Edits to a nanobody against an oomycete CENP-V/GFA domain-containing protein

Target sequence: MDKTVVSHSGACHCKRVKFEFDAEGDLVAFDCNCSICAMKRNIHTIVPKTAFRLLEGEDVLTTYTFNTHIAKHKFCSVCGVATRFIARINPEAVGITIACIAPGTLNNVVVQTYDGRNLLSTVS

Starting nanobody (VHH): QVQLQESGGGLVQPGGSLRLSCAASGTTYKLLNMGWYRQAPGKERELVASIFGRSFAVYAESVEGRFTISRDNVKNTLYLQMNSLKPEDTAMYYCRDFYTGSWGQGTQVTVSS

Computed backbone of the complex, before any changes:
């Protein structure tokens, strides 16, 4: 049933990076304690890549990679805000930074803690 | 560590139905972003259905309208309902947790007359 799926919008702080994505109005997010997520305060929701659309700001997006260089973290080079990442484990999914989502379409966000420090080391 | 176990495969005639299950254990988080893959002999493993969040499902074109992915959070179990099965659906079917990357062992589905 897709009637609960809506188009959410979001942006970095300076609004140069703008995007849309399709998801439920009730989002589930992950609060991961791995080093990159903890430092970025990267509380994020996961959506299929085909549900995500970058509208503006590709020219100011910087991609950060590390370790295996497969996961790709995108941030605005002007304001520094990280808007999304492409996970190493599933390149068909996009992690969207919750704090970047415009509130008008959000009904509820449930945050689930995730022990990425230990699970990521085990998986890699 | 997440441990995943598929079941429900078997032999079925064209047009038949099967329901695959993927039971999860060894995790403290709920399985929210998962998928079913299949691998036919001589082919690469392919994603056929995925579920994100509560109910946002995405399907491969070849199975859309015939397969339904769902999840029972109480039982911590992912399902794939496969209807109108075709010989082309013959494959080993695997579930995968998208956040950890863990795979199950697979369950064989064989569709033949």
């Amino acid at each position: 049933m897709d009637k609960t799926v809506v188009s959410h919008s979001g942006a970095c702080h300076c609004k140069r990076v703008k995007f849309e994505f399709d998801a439920e109005g009730d989002l589930v997010a992950f609060d991961c304690n791995c080093s990159i997520c903890a430092m970025k305060r990267n509380i994020h929701t996961i959506v299929p890549k085909t549900a995500f659309r970058l509208l503006e700001g590709e020219d100011v997006l910087t991609t950060y990679t590390f370790n295996t260089h497969i996961a790709k973290h995108k941030f605005c080079s002007v304001c520094g805000v990280a808007t999304r990442f492409i996970a190493r484990i599933n390149p068909e999914a996009v992690g969207i930074t919750i704090a970047c989502i415009a509130p008008g379409t959000l009904n509820n966000v449930v945050v689930q803690t995730y022990d990425g420090r230990n699970l990521l080391s085990t998986v890699s | 560590q997440v441990q995943l176990q598929e079941s429900g495969g078997g032999l079925v005639q064209p047009g038949g139905s099967l329901r695959l299950s993927c039971a999860a254990s060894g995790t403290t988080y709920k399985l929210l972003n998962m998928g079913w893959y299949r691998q036919a002999p001589g082919k690469e493993r392919e994603l056929v259905a995925s579920i994100f969040g509560r109910s946002f499902a995405v399907y491969a074109e070849s199975v859309e309208g015939r397969f339904t992915i769902s999840r029972d959070n109480v039982k911590n179990t992912l399902y794939l309902q496969m209807n109108s099965l075709k010989p082309e659906d013959t494959a080993m079917y695997y579930c995968r947790d998208f956040y950890t990357g863990s795979w199950g062992q697979g369950t064989q589905v064989t569709v033949s007359s």

The site is largely strand surface. The binder's CDR2 lies against target residues D22 to D26 and I46 to P48, while CDR1 and CDR3 surround target F30 and Y114. CDR3 also reaches target H44 and the loop bearing I89 and N90. Numbering is sequential along each chain and follows no antibody scheme.

All structures and effects on binding come from computational prediction, not from laboratory tests. Each step edits the baseline, meaning the best design so far, and edited positions always belong to the binder.

1. Relative to the baseline, S55A+Y99L is predicted to bind about the same. In CDR2, A55 loses the serine's side-chain hydrogen bond to target E24 but keeps the backbone one. In CDR3, L99 gives up target H44 and I46, still rests on F30 and Y114, and adds a backbone hydrogen bond to Y114. Neither hydroxyl appears essential here. The baseline is unchanged.

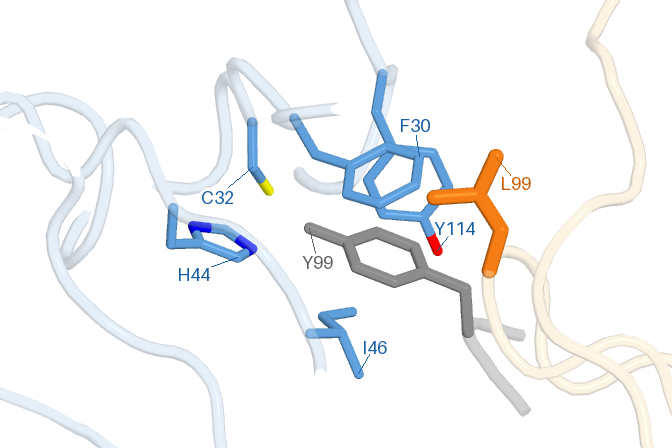
Y99L beside target F30, H44, I46 and Y114, with the old side chain gray, the new one orange and target residues blue. Throughout, dashed lines are the polar contacts of just the one model drawn; only those that persist from model to model count as bonds in the text.

2. The R54N variant is predicted to bind the target about as well as the baseline. Neutral asparagine cannot form this CDR2 arginine's salt bridge with target D26, but it keeps the backbone hydrogen bond to E24 and lies against that residue. The charge pair seems to contribute little. R54 stays.

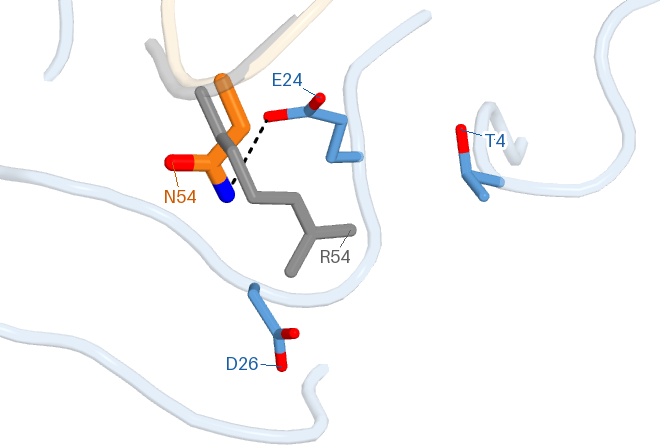
R54N with target T4, E24 and D26.

3. Substitution set F56Y+V58I, both in CDR2, matches the baseline in the predictions. Y56 retains target V5, D22 and A23 but leaves P48 and A51, while I58 touches P48 as valine did. The binder's R54 also loses its salt bridge. These slightly larger side chains find no new partners, and neither is kept.

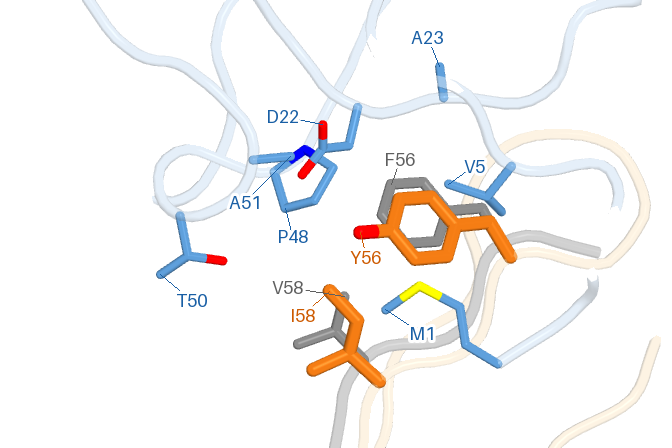
F56Y+V58I near target V5, D22, A23, P48 and A51.

4. Variant L32V+F98Y behaves in the model as a binder equivalent to the baseline. In CDR1, V32 adds target F30 to leucine's contact with V28, although binder Y29 loses target Q112. In CDR3, Y98 sits against target N90 as phenylalanine did, with no hydrogen bond from its new hydroxyl. The pair is dropped.

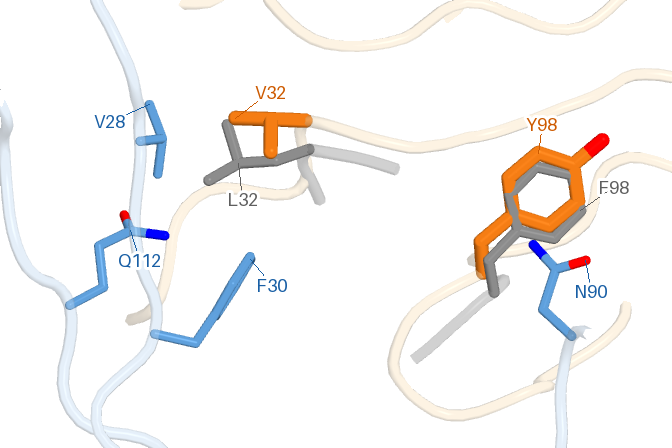
L32V+F98Y with target V28, F30, N90 and Q112.

5. With F52T+R54K, the predicted association with the target deteriorates sharply. The model no longer places the binder with confidence, so new contacts cannot be assigned. In CDR2, F52 had covered the nonpolar target residues I46, V47, P48 and A93, which a small, polar threonine could hardly do. That is the likelier cause, since position 54 tolerated asparagine, but the edits are not separated here. Both are discarded.

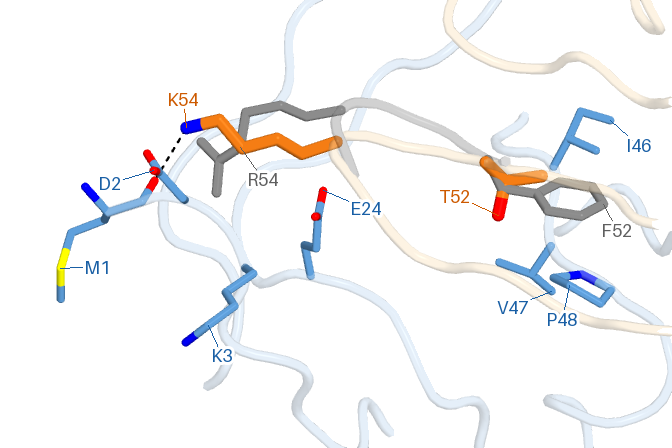
F52T+R54K with target E24, I46, V47 and P48.

6. Relative to the baseline, G53N is predicted to bind better. This CDR2 glycine only grazed target E24. Asparagine lies against E24 and L27 and forms hydrogen bonds with E24 and the backbone of D26 and V28. Its short amide can both donate and accept such bonds, which plausibly suits an exposed stretch of target backbone. The gain comes despite loss of the binder's R54 salt bridge, and G53N enters the baseline.

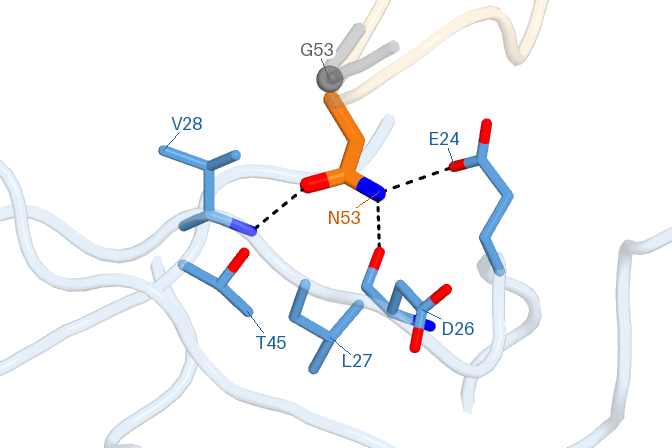
G53N alongside target E24, D26, L27 and V28.

7. The L32Y variant is predicted to bind the target better. Leucine touched only target V28, whereas tyrosine spans V28 and F30, though binder T100 leaves target Y114. Valine also reached F30 in step 4, in a pair that brought no benefit, so the advantage may lie in the broader surface of an aromatic ring. L32Y is carried forward.

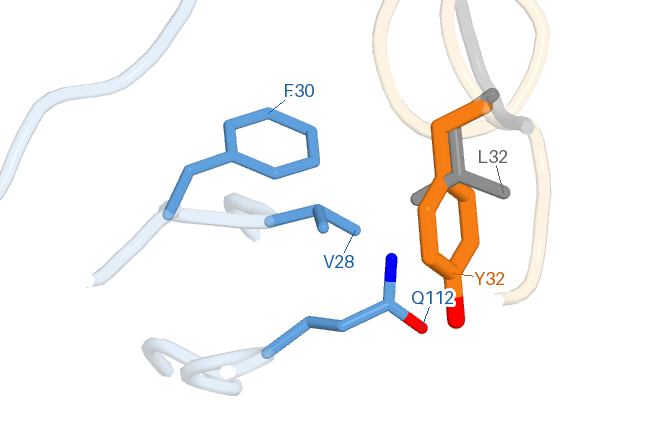
L32Y with target V28, F30 and Q112.

8. Substitution set Y32L+Y99W underperforms the baseline in the predictions. L32 still touches target V28 and F30. W99, however, leaves target F30, H44 and T122, losing the hydrogen bonds to the last two, and settles against C32, Y114, G116, L119 and L120. Binder Y29 and K30 both lose target Q112. The bulky indole may displace the loops, but the pair also undoes the previous gain, so tryptophan cannot be blamed alone. The baseline stands.

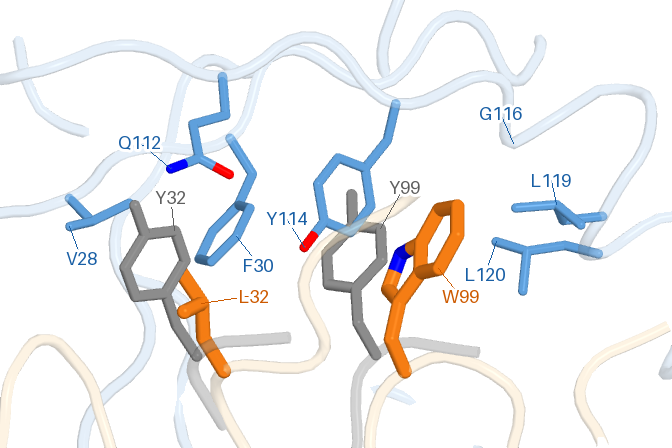
Y32L+Y99W among target V28, F30, Y114, L119 and L120.

9. Variant F52M behaves in the model as a weaker binder. Methionine keeps target V47 and P48 and picks up A93, but loses I46. Next door, binder N53 trades its hydrogen bonds to target E24 and D26 for others to T45 and I46. Hydrophobicity alone seems insufficient: the rigid ring may both cover I46 and hold CDR2 in position. F52 is retained.

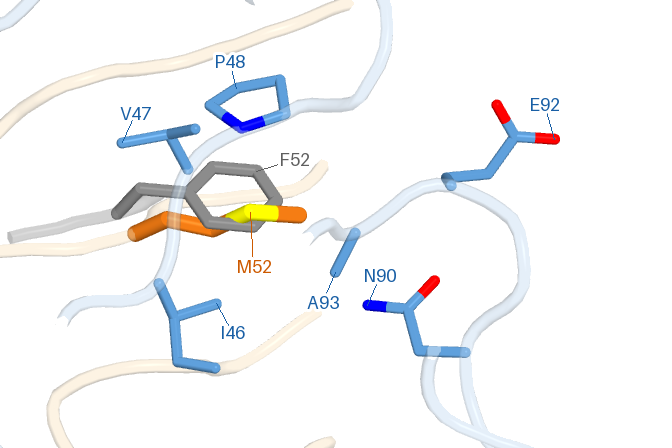
F52M with target I46, V47, P48 and A93.

10. With R96S, the predicted association seems to hold. The CDR3 arginine lay against target I89 and formed a hydrogen bond with its backbone, whereas the much shorter serine makes no lasting contact. Binder T100 regains target Y114, and binder F56 loses a backbone hydrogen bond to target E24. The I89 contact appears dispensable in this setting, but with no gain R96 stays.

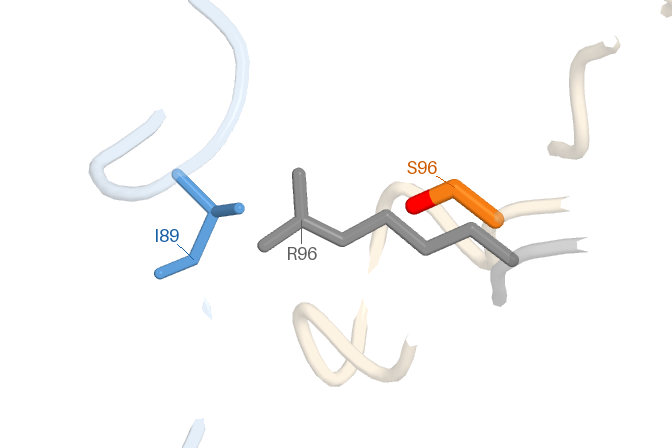
R96S near target I89.

11. Relative to the baseline, S55I+Y99F is predicted to bind worse. I55 rests on target K3, A23 and E24 but forms neither of serine's hydrogen bonds to E24, and binder N53 loses its bonds to target E24 and D26. F99 leaves target F30, H44 and T122 and touches only C32 and Y114. New contacts from binder S50 and F52 to the target's N90 to A93 stretch do not compensate. Both hydroxyls were expendable in step 1, so shifted loops are a likelier cause, and either edit could be responsible. Neither is kept.

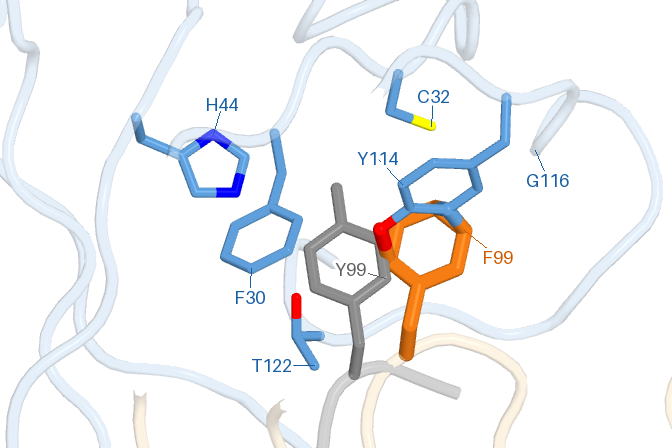
Y99F with target F30, C32, H44, Y114 and T122.

12. The R54K variant is predicted to bind the target about as well. Arginine now lies along target E24, D26 and V28 without a salt bridge. Lysine, also long and positive, keeps E24 and V28 and makes a backbone hydrogen bond to E24, while binder F56 loses its own. This tolerance points further to F52T as the problem in step 5, albeit on a different baseline. R54 remains.

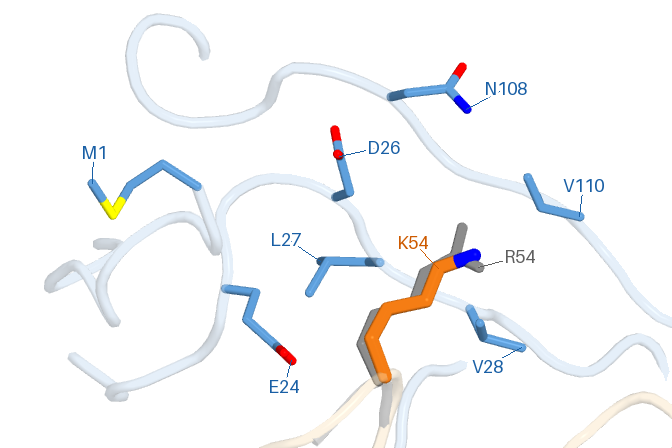
R54K beside target E24, D26 and V28.

13. The substitution N33V outperforms the baseline in the predictions. This CDR1 asparagine touched target I46 without forming a hydrogen bond to the target. Valine contacts both I46 and F30, and a nonpolar side chain probably suits that hydrophobic surface better than an amide does. Binder Y32 also gains target Q112, and binder F56 gains target A23. N33V joins the baseline.

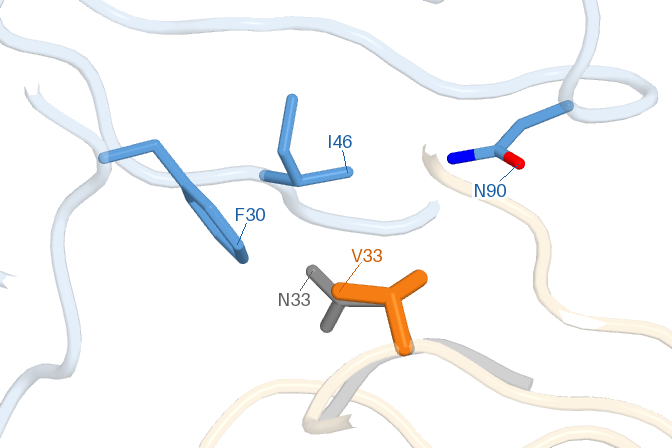
N33V with target F30, I46 and N90.

14. Variant K30G behaves in the model as a binder equivalent to the baseline. The CDR1 lysine used its backbone to form a hydrogen bond with target Q112, and the more flexible glycine keeps no persistent contact. Neither that bond nor the charge seems to matter much. K30 is left in place.

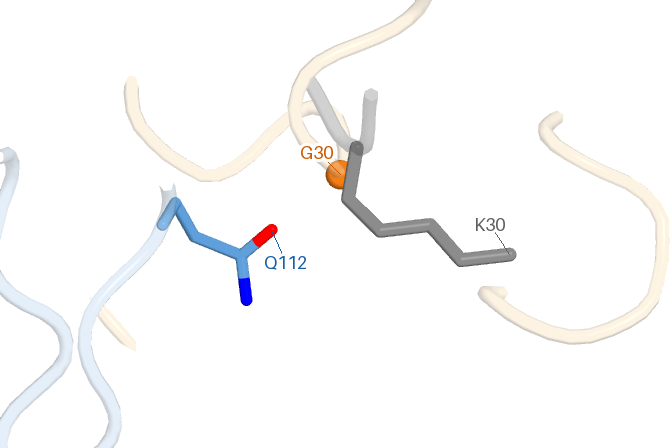
K30G near target Q112.

15. With L31I+F56Y, the predicted association improves. Position 31, in CDR1, has no stable target contact before or after, so any effect would be indirect, perhaps through loop shape. Y56 exchanges target A23 and A51 for V5 and P48, keeping D22 and the backbone hydrogen bond to E24. This may seat the ring better, but F56Y brought no gain alongside V58I in step 3, and neither edit can be credited alone. Both are carried forward.

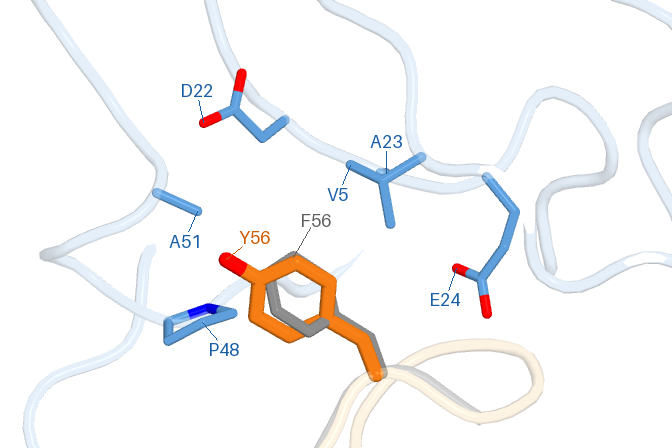
F56Y among target V5, D22, A23, E24, P48 and A51.

16. Relative to the baseline, R96S is now predicted to bind worse. Arginine only brushes target I89 and N90 at this stage, and serine again has no lasting contact. Binder R54 loses target E24, while binder Y56 gains target A23. These small shifts do not explain why an edit tolerated in step 10 now carries a cost. R96 is retained.

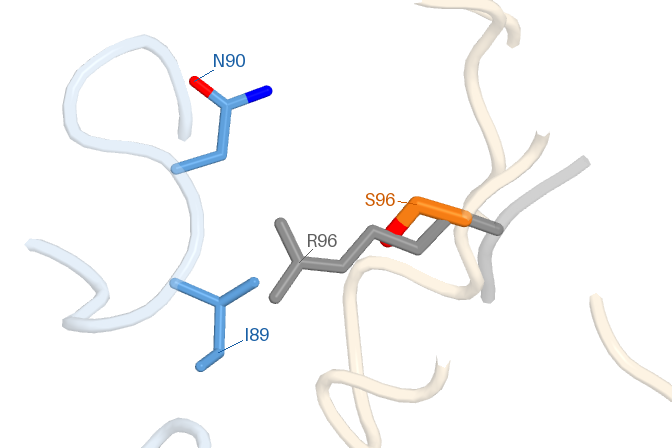
R96S with target I89 and N90.

17. The R54K variant is again predicted to bind the target about as well. Of arginine's partners, target E24, D26 and V28, lysine keeps only D26. The position once more appears permissive, and the baseline is unchanged.

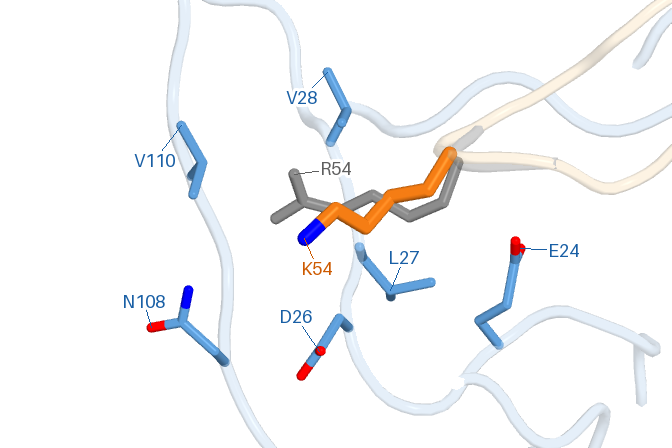
R54K near target E24, D26 and V28.

18. The substitution N53Y falls far short of the baseline in the predictions. Tyrosine abandons the hydrogen bonds to target E24, D26 and V28. It lies instead on V28, F30 and I46, bonding to T45 and the backbone of I46. Binder R54 loses target D26 and V28, and binder Y56 loses its bond to target E24. The ring is probably too large for asparagine's niche and pushes CDR2 away from this stretch. N53 stays.

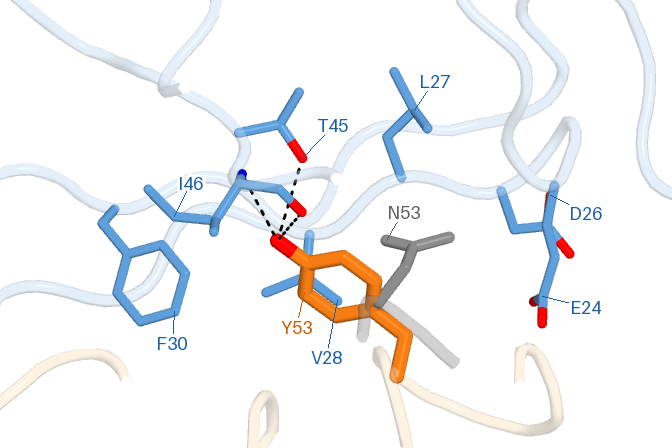
N53Y with target E24, D26, V28, F30, T45 and I46.

The best design overall is that of step 15, carrying L31I+L32Y+N33V+G53N+F56Y. It is predicted to bind far better than the start, with a confidently modelled interface in which framework Y37 and L47 also meet target N90 and P91.

Final sequence: QVQLQESGGGLVQPGGSLRLSCAASGTTYKIYVMGWYRQAPGKERELVASIFNRSYAVYAESVEGRFTISRDNVKNTLYLQMNSLKPEDTAMYYCRDFYTGSWGQGTQVTVSS

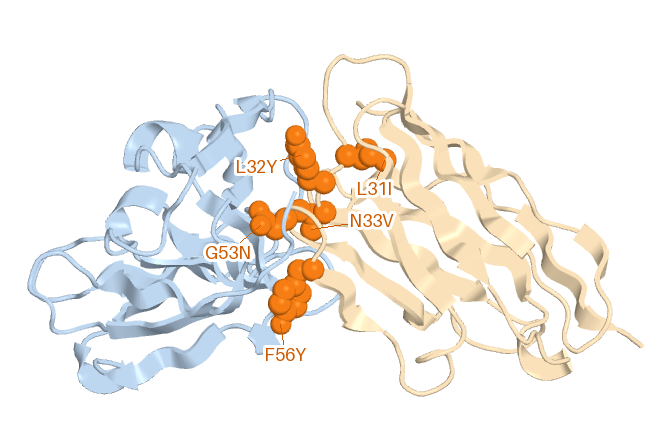
The whole final complex, with the target pale blue, the binder pale orange and side chains that differ from the start as orange spheres.

For this target, the predictions favor short polar side chains along its E24 to V28 stretch and nonpolar or aromatic ones over its F30 and I46 to P48 surface. In CDR2, that means phenylalanine at 52 on target I46, V47 and P48, and asparagine at 53 bonding to target E24 and the nearby backbone. In CDR1, it means tyrosine at 32 over target V28 and valine at 33 against target F30 and I46. Tyrosine at 56, on target V5, D22 and P48, is favored only in combination with I31. Tyrosine at 99 spans target F30, H44, I46 and Y114, and nothing tried there improves on it, although leucine is tolerated alongside A55.

The predictions disfavor replacing the ring at 52, putting a bulky aromatic at 53 and, on the final design, shortening R96 to serine. Isoleucine at 55 and tryptophan or phenylalanine at 99 also warrant caution, though each was tried only in a pair. Positive charge at binder positions 30 and 54 appears optional, and the salt bridge to target D26 is not needed for the best predicted binding.